# Antibody variants against a Pseudomonas PepSY domain-containing protein

Target, a PepSY domain-containing protein from Pseudomonas: MKLMPALFAAVALTAAAGVAHADIGPDEVIRLYKSGTVGDFEQFNKQALAAHPGFTIHDTELDKTVTGQLVYQIELKGPNRAEWNYDVDAKTGKVVRNAEDH

Starting Fv, with heavy (HC) and light (LC) chains each numbered sequentially: VH: EVQLLESGGGLVQPGGSLRLSCAASGFTLDDYYMSWVRQAPGKGLEWVSSIRDYSGNTYYADSVKGRFTISRDNSKNTLYLQMNSLRAEDTAVYYCARFDTDMSEDGTSENVWGQGTTVTVSS VL: QAVLTQPASLSASPGASASLTCTLRSGIFIFAAQTYWYQQKPGSPPQYLLRYFSDFDKQQGSGVPSRFSGSKDASANAGILLISGLQSEDEADYYCMIYHRNIFVFGGGTKLTVL

Predicted structure:
């Protein structure tokens, strides 16, 4: 019983992290792609869809946080007008945010 | 059998107002981004305004902000564009369009355009 | 502010291929955005051709021949519409569009002449 409350609290804290970001300039976009600094967006899209069966991708965005982390943001839309935000580290595909949007 | 039919275009003086209508059939308006797109004589396509599928949030091109208002009446399955403070540069054919922004291969969702209605702003 | 640039005109012979480019001149990375393509003939409304994000995530418009296809050129930050086996009926204006953050952006259009 005590272990389950701790697991839920840890997941909730991870989901509550707010991230400020700034738009990436045109020249930086091209450099990031050419340098191989960002991973395969097609694979990140597949990852998001696999985590949310029956959802579709509504919008995508590549942004940089104030700390310089590159984040690929995926907005998912599903049944009953459900919306989810699925963000990954653009270099590695590690999930940074996976939260329902109300 | 999806159809969009625009109406309400006409000749209007600068500073005047017009309300465009777009009657939709074969689908439910609030399942899609509904948009107005215009084309000035001899020019390209310009996005004007959209209303978001279920939320009903509205979005406008900078050239029309504060003058144009997009709305819909889901009970009539009809999209509207209220155009105020009209200028000569608003002269165009105005298209109603259904845009589906989802990345899916369901084969039933595609972008659809109406036939257009002409707005002429002239003294 | 996103800006899509298309060449104003392009000519090609019947049976040849045409490659129409749509260059994104803003901070949006073309590989993170879907590209929509429309055909417009004189006196008619635009017609939906296709959407392209990747070879695994794309949509052909209803009744659009398979000789129309989409791709991307990352080195130019550009979307591409390829029309193979050109026919005289392919003579038209072609527009690209992207969607981002509830905003739609059209390119200026390319007039394709089939000679």
């Amino acid at each position: 019983m005590k272990l389950m409350p701790a697991l839920f609290a840890a997941v909730a804290l991870t989901a509550a992290a707010g991230v400020a970001h700034a738009d990436i300039g045109p020249d930086e976009v091209i450099r990031l792609y050419k340098s191989g600094t960002v991973g395969d967006f097609e694979q990140f899209n597949k990852q998001a869809l696999a985590a949310h069966p029956g959802f579709t991708i509504h919008d995508t965005e590549l942004d940089k946080t104030v700390t310089g982390q590159l984040v690929y943001q995926i907005e998912l839309k599903g049944p009953n007008r459900a919306e989810w935000n699925y963000d990954v580290d653009a270099k590695t595909g590690k999930v940074v945010r996976n939260a329902e949007d109300h | 059998e999806v159809q969009l039919l625009e109406s309400g275009g006409g000749l209007v003086q600068p500073g005047g107002s017009l309300r465009l209508s777009c009657a939709a059939s074969g689908f439910t308006l609030d399942d899609y981004y509904m948009s107005w797109v215009r084309q000035a004589p001899g020019k390209g396509l310009e996005w004007v305004s959209s209303i978001r599928d279920y939320s009903g949030n509205t979005y406008y091109a900078d050239s029309v902000k504060g003058r144009f208002t997009i709305s819909r009446d889901n009970s009539k399955n009809t999209l509207y564009l209220q155009m105020n403070s009209l200028r000569a540069e608003d002269t165009a054919v105005y298209y109603c369009a259904r845009f589906d922004t989802d990345m899916s291969e369901d084969g039933t969702s595609e972008n659809v355009w109406g036939q257009g209605t002409t707005v002429t702003v002239s003294s | 502010q996103a800006v899509l640039t298309q060449p104003a005109s392009l000519s090609a012979s019947p049976g040849a291929s045409a490659s129409l480019t749509c260059t994104l001149r803003s901070g949006i990375f073309i590989f993170a955005a879907q590209t929509y393509w429309y055909q417009q003939k004189p006196g008619s409304p635009p017609q939906y051709l296709l959407r392209y994000f990747s070879d695994f995530d794309k949509q052909q418009g209803s009744g659009v021949p398979s000789r129309f296809s989409g791709s991307k050129d990352a080195s130019a930050n550009a979307g591409i519409l390829l029309i193979s086996g050109l026919q005289s009926e392919d003579e038209a204006d072609y527009y690209c569009m992207i969607y981002h953050r509830n905003i739609f952006v059209f390119g200026g259009g390319t007039k394709l002449t089939v000679l």

All structures and binding changes here come from computational predictions of each variant's interface, not from measurements.

## The light chain's CDR-L2 and CDR-L1

What does LC p.Asp57Leu do to the starting design?

Prediction: It outperforms the start in silico and becomes the reference, the best design so far, on which subsequent substitutions are made. In CDR-L2, the aspartate has no stable contact, whereas leucine grazes target Ile57. Nearby, LC Phe53 gains packing against target Thr60, and LC Phe56 against target Lys46. A nonpolar residue may settle this loop better.

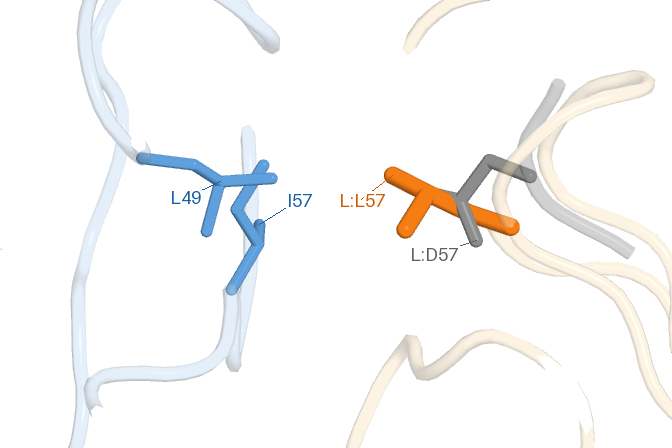
LC p.Asp57Leu near target Leu49 and Ile57, with the old side chain gray, the new one orange and target residues blue. Here and below, any dashes link polar atoms that lie close in one sampled model; some don't hold up in repeat predictions, and the text doesn't count them.

How does LC p.Phe31Leu + LC p.Asp55Ser fare?

Prediction: The pair outperforms the reference in silico, and both substitutions are kept. In CDR-L1, leucine rests against target Tyr33 and Phe41, where phenylalanine reaches only the latter. In CDR-L2, serine replaces an unengaged aspartate and hydrogen-bonds to target Glu42, while LC Ser54 loses that bond. Better nonpolar fit or reduced charge repulsion could be responsible.

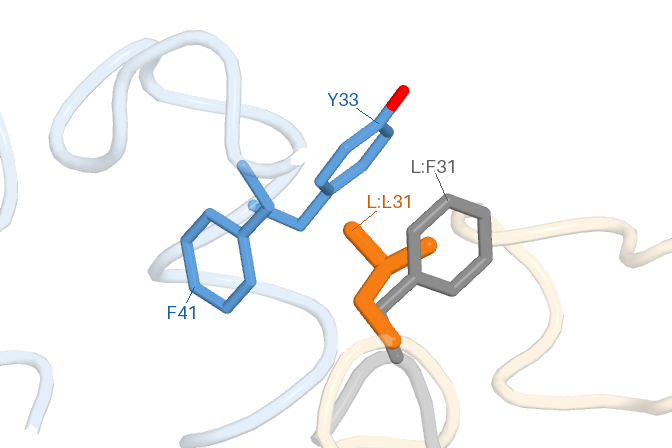
LC p.Phe31Leu beside target Tyr33 and Phe41.

## Loops facing the target's strand and helices

What follows from HC p.Met103Phe in CDR-H3?

Prediction: It underperforms in silico and is dropped. Both residues pack against target Ile57 and share a backbone hydrogen bond with it. Flexible methionine may fit this strand better than a rigid ring, but the contacts do not explain the decline.

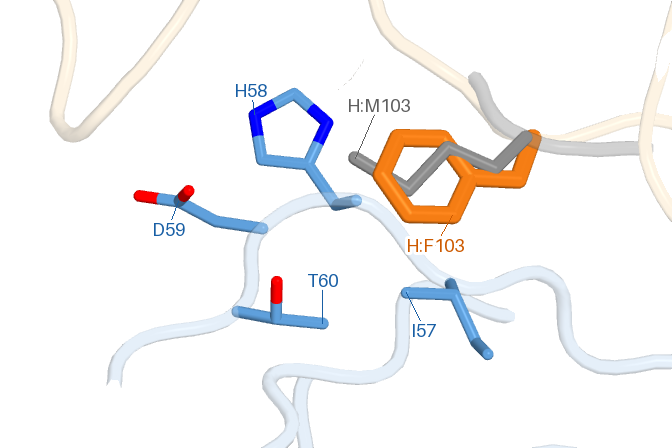
HC p.Met103Phe along target Ile57, His58, Asp59 and Thr60.

Does LC p.Ser26Asn in CDR-L1 change predicted binding?

Prediction: It roughly matches the reference in silico and is not retained. Serine skims target Gly25, Pro26 and Val29, and asparagine skims only the proline. This peripheral site seems to accept either small polar residue.

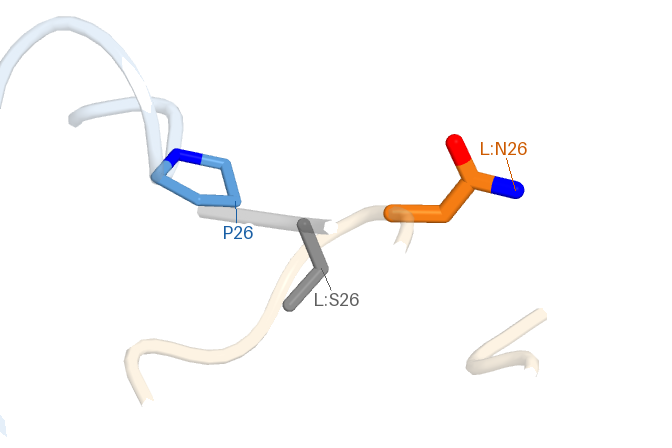
LC p.Ser26Asn next to target Pro26.

How does CDR-L2 respond to LC p.Phe56Lys?

Prediction: The variant underperforms in silico, so the reference stands. Phenylalanine lies against target Glu42 and Lys46, while lysine only brushes the glutamate and forms no salt bridge. These charged helix residues apparently offer their carbon stems as a packing surface.

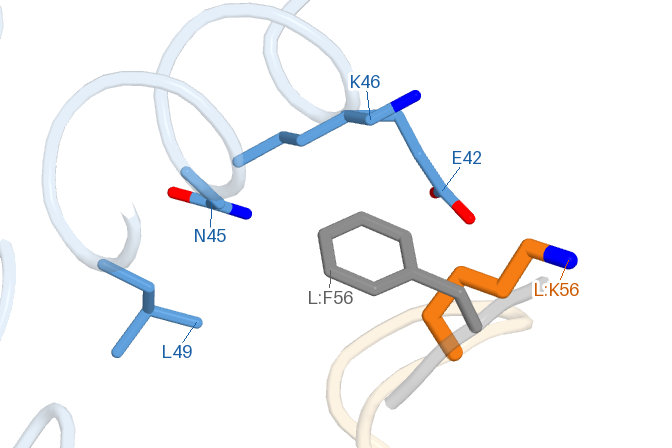
LC p.Phe56Lys with target Glu42, Asn45, Lys46 and Leu49.

What is the effect of HC p.Asp102Ser + LC p.Ser54Phe?

Prediction: Together they underperform in silico, and neither is kept. In CDR-H3, serine gives up aspartate's hydrogen bond to target His58 and only grazes target Thr56 and Ile57. In CDR-L2, phenylalanine extends the packing from target Glu42 to target Phe41. Either substitution could carry the cost.

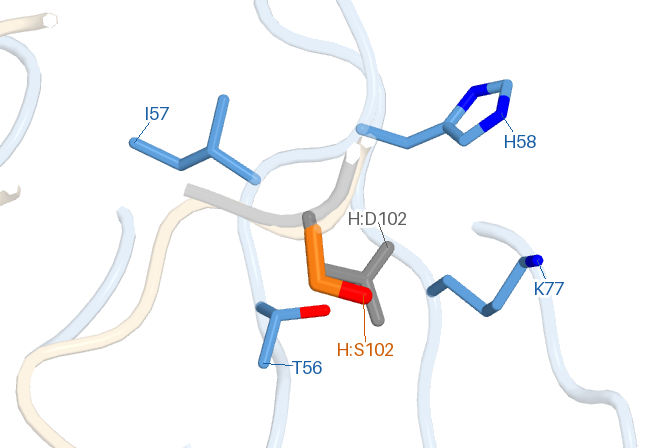
HC p.Asp102Ser among target Thr56, Ile57, His58 and Lys77.

Where does LC p.Ala33Met in CDR-L1 rank?

Prediction: It underperforms the reference in silico and is set aside. Both residues make only glancing contact with target Thr60. However, LC Phe53 loses its packing on that threonine and LC Ser55 its bond to target Glu42, suggesting that the added bulk disturbs CDR-L2.

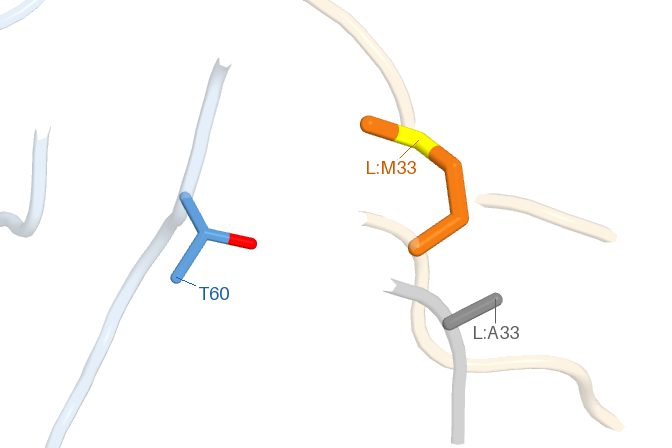
LC p.Ala33Met beside target Thr60.

What happens with LC p.Ser55Met in CDR-L2?

Prediction: Methionine underperforms in silico, and serine stays. The hydrogen bond to target Glu42 disappears, and the longer side chain finds no lasting partner. A small hydroxyl group probably suits this acidic neighbor better.

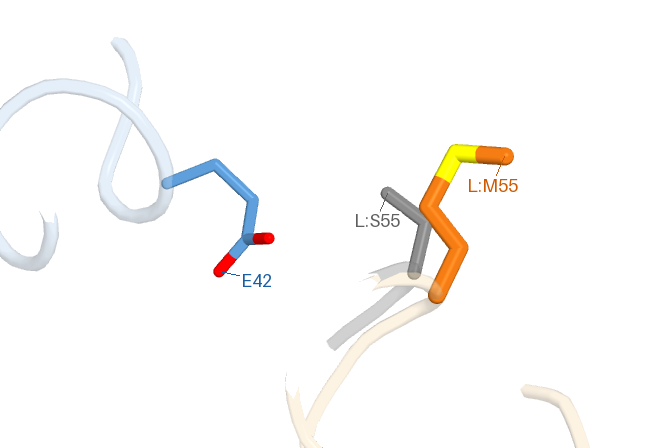
LC p.Ser55Met near target Glu42.

## CDR-L3 and neighboring CDR-L1

How does LC p.Leu31Tyr + LC p.Arg101Tyr compare with the reference?

Prediction: This combination underperforms in silico and is discarded. LC Tyr31 keeps leucine's contact with target Phe41 but loses target Tyr33. In CDR-L3, LC Tyr101 preserves the backbone bond to target Asp59 and packing on target Glu61, but cannot form arginine's salt bridge to that glutamate. Either loss may matter.

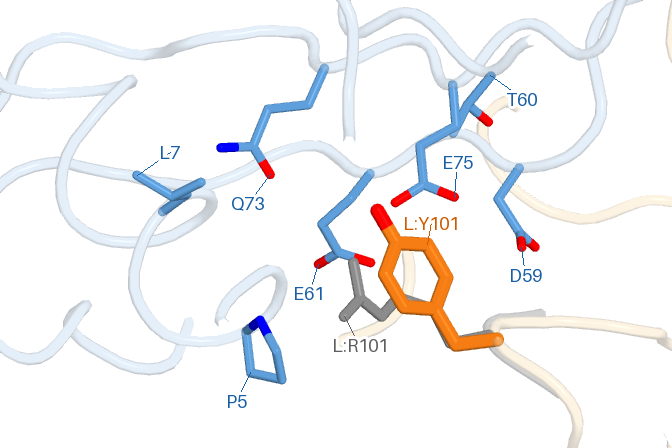
LC p.Arg101Tyr with nearby target residues, including Asp59, Thr60 and Glu61.

And LC p.Phe29Ile + LC p.Arg101Lys?

Prediction: In silico, the pair underperforms, leaving the reference unchanged. In CDR-L1, isoleucine retains target Val29 and Leu62 but trades target Leu32 for Phe41. Lysine preserves both the backbone bond to target Asp59 and the salt bridge to target Glu61. That makes the lost ring a plausible cause, though neither substitution is tested alone.

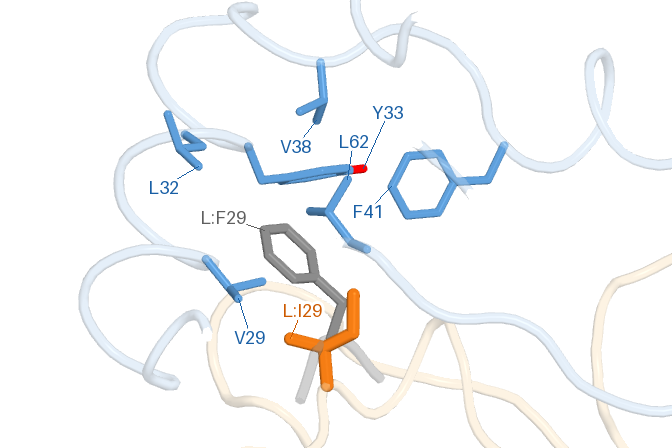
LC p.Phe29Ile among target Val29, Leu32, Tyr33, Val38, Phe41 and Leu62.

What does LC p.Tyr99Glu do in CDR-L3?

Prediction: It performs about as well as the reference in silico and is not adopted. Tyrosine packs against target Asp59, whereas glutamate places a like charge nearby. New salt bridges from HC Asp30 and HC Asp31 to target Arg81 may offset the expected repulsion.

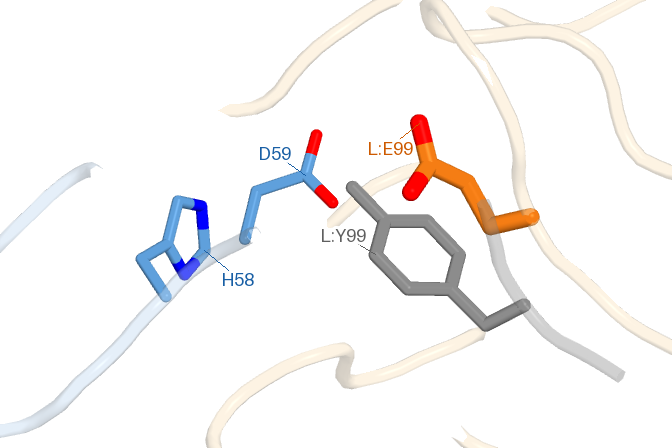
LC p.Tyr99Glu beside target His58 and Asp59.

How does CDR-L1 take LC p.Ser26Trp?

Prediction: Tryptophan underperforms in silico and is dropped. Like asparagine, it retains only serine's faint contact with target Pro26. Since asparagine is tolerated, a large ring with little to bury against may be the problem, although the contacts give no clear cause.

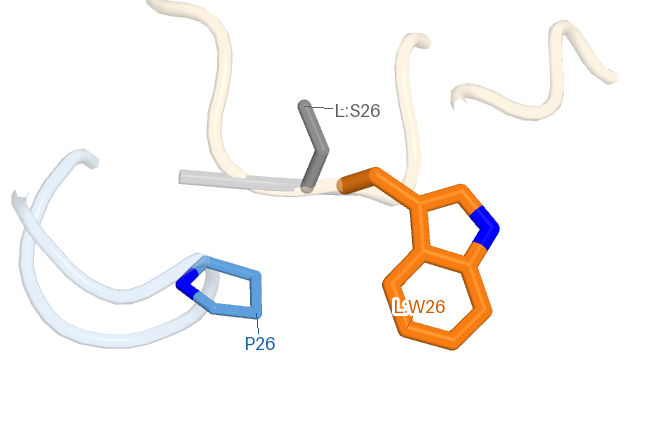
LC p.Ser26Trp next to target Pro26.

What comes of adding a hydroxyl through LC p.Phe29Tyr?

Prediction: The variant underperforms in silico, so phenylalanine remains. Tyrosine keeps target Val29 and Leu62, leaves target Leu32, and reaches target Tyr33, Val38 and Phe41. Meanwhile, LC Leu31 loses target Phe41. The polar tip may fit poorly in this hydrophobic patch, despite touching more of it.

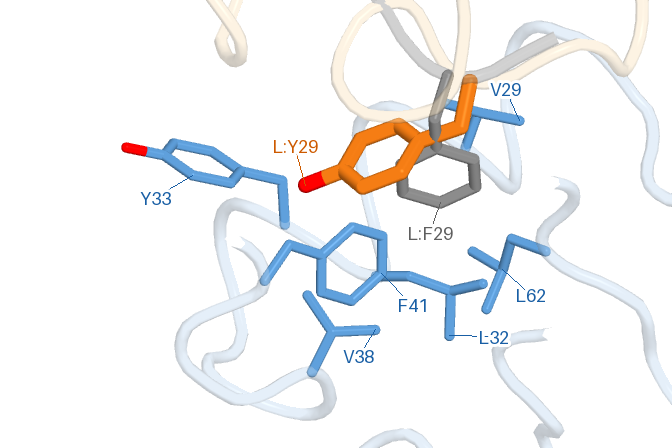
LC p.Phe29Tyr among target Val29, Leu32, Tyr33, Val38, Phe41 and Leu62.

## CDR-H3 along the strand

Does lengthening an acidic side chain with HC p.Asp102Glu matter?

Prediction: The variant is about level in silico, and the reference is retained. Glutamate loses the hydrogen bond to target His58 and only skims target Thr56, Ile57 and Lys77. That bond therefore seems dispensable, and its loss alone is unlikely to explain the earlier pair containing HC Ser102.

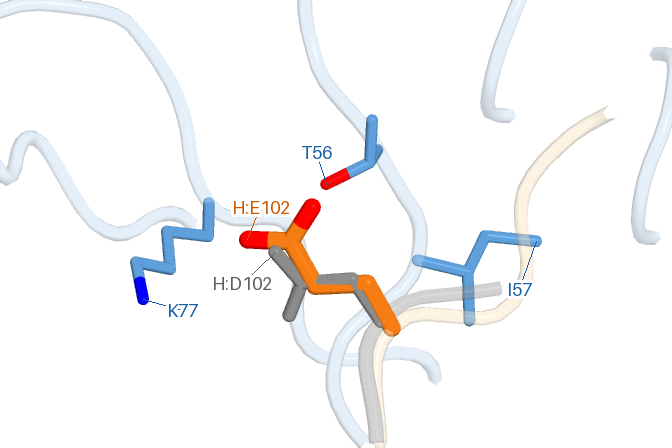
HC p.Asp102Glu near target Thr56, Ile57 and Lys77, with the old binder overlaid on the new pose.

## The light chain's packing surfaces

How does LC p.Phe56Leu fare in CDR-L2?

Prediction: Leucine underperforms in silico and is not kept. It holds the packing on target Lys46 but loses target Glu42. Taken with the lysine variant, this suggests that a broad ring spans the two helix residues better than an aliphatic chain.

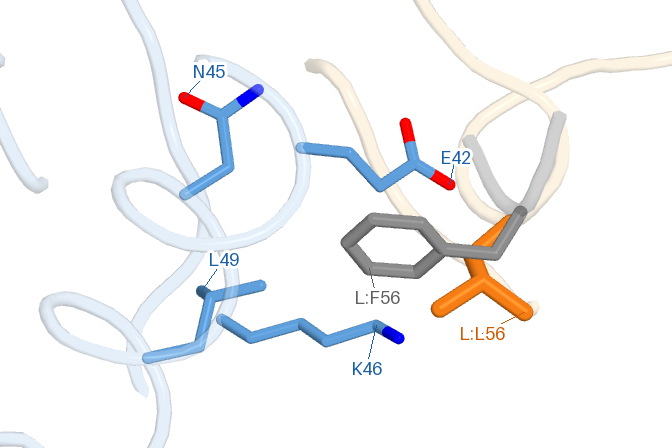
LC p.Phe56Leu with target Glu42, Asn45, Lys46 and Leu49.

What about LC p.Phe29Leu in CDR-L1?

Prediction: It underperforms in silico, and the reference holds. Like isoleucine, leucine keeps target Val29 and Leu62 while exchanging target Leu32 for Phe41. LC Phe29 makes the same exchange without penalty in the LC p.Ser26Asn variant, so ring shape probably matters more than that particular contact.

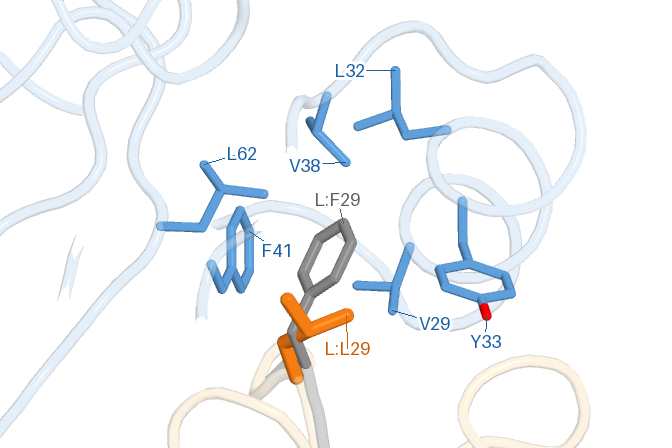
LC p.Phe29Leu among target Val29, Leu32, Tyr33, Val38, Phe41 and Leu62.

What results from LC p.Ala32Leu in the same loop?

Prediction: This variant outperforms in silico and becomes the reference. Leucine preserves alanine's backbone bond to target Thr60 and its packing on target Thr60 and Glu61, then adds target Phe41 and Tyr72. It appears to fill a hydrophobic space between helix and strands.

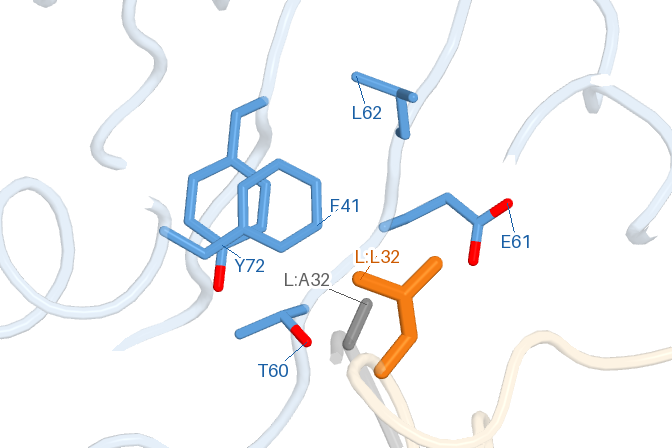
LC p.Ala32Leu among target Phe41, Thr60, Glu61, Leu62 and Tyr72.

Where does LC p.Gly27Val + LC p.Leu57Asp rank?

Prediction: It underperforms by a wide margin in silico and is discarded. In CDR-L1, valine merely grazes target Pro26, as glycine does. Aspartate forfeits leucine's light contacts with target Asn45, Leu49 and Ile57, and LC Leu32 loses target Tyr72. The first variant suggests that aspartate contributes to the decline, but replacing flexible glycine may also strain CDR-L1.

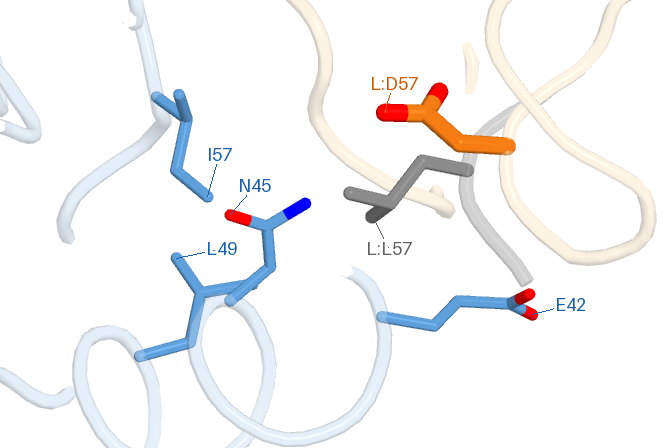
LC p.Leu57Asp near target Glu42, Asn45, Leu49 and Ile57.

## The whole interface

The best design carries LC p.Phe31Leu + LC p.Ala32Leu + LC p.Asp55Ser + LC p.Asp57Leu. It far outperforms the start in silico, and its interface is predicted with confidence.

Final sequence: VH: EVQLLESGGGLVQPGGSLRLSCAASGFTLDDYYMSWVRQAPGKGLEWVSSIRDYSGNTYYADSVKGRFTISRDNSKNTLYLQMNSLRAEDTAVYYCARFDTDMSEDGTSENVWGQGTTVTVSS VL: QAVLTQPASLSASPGASASLTCTLRSGIFILLAQTYWYQQKPGSPPQYLLRYFSSFLKQQGSGVPSRFSGSKDASANAGILLISGLQSEDEADYYCMIYHRNIFVFGGGTKLTVL

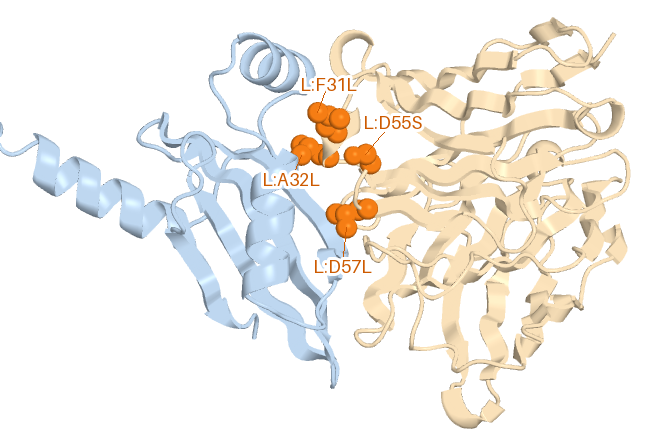
The final complex, with the target pale blue, the binder pale orange and side chains that differ from the start as orange spheres.

The predictions favor closely fitted hydrophobic side chains around target Val29, Tyr33 and Phe41: phenylalanine at LC 29, leucine at LC 32 and, with less direct support, leucine at LC 31. Near target Glu42 and Lys46, they favor the ring of LC Phe56, flanked by nonpolar LC Leu57 and small, polar LC Ser55, although the serine's hydrogen bond is absent from the final model.

Along the target's strand, HC Met103 and LC Arg101 make backbone bonds to target Ile57 and Asp59, respectively, and no tested replacement improves on them. Complementary charges surround this region, though they are not varied: HC Asp30 meets target Arg81, HC Asp53 meets target Lys77, and HC Arg52 meets target Glu75 and Glu83.

The predictions disfavor aspartate at LC 57, bulky residues at LC 26, 33 and 55, phenylalanine at HC 103, and every tested replacement of the rings at LC 29 and 56. Asparagine at LC 26 and glutamate at LC 99 or HC 102 are tolerated, with no predicted gain.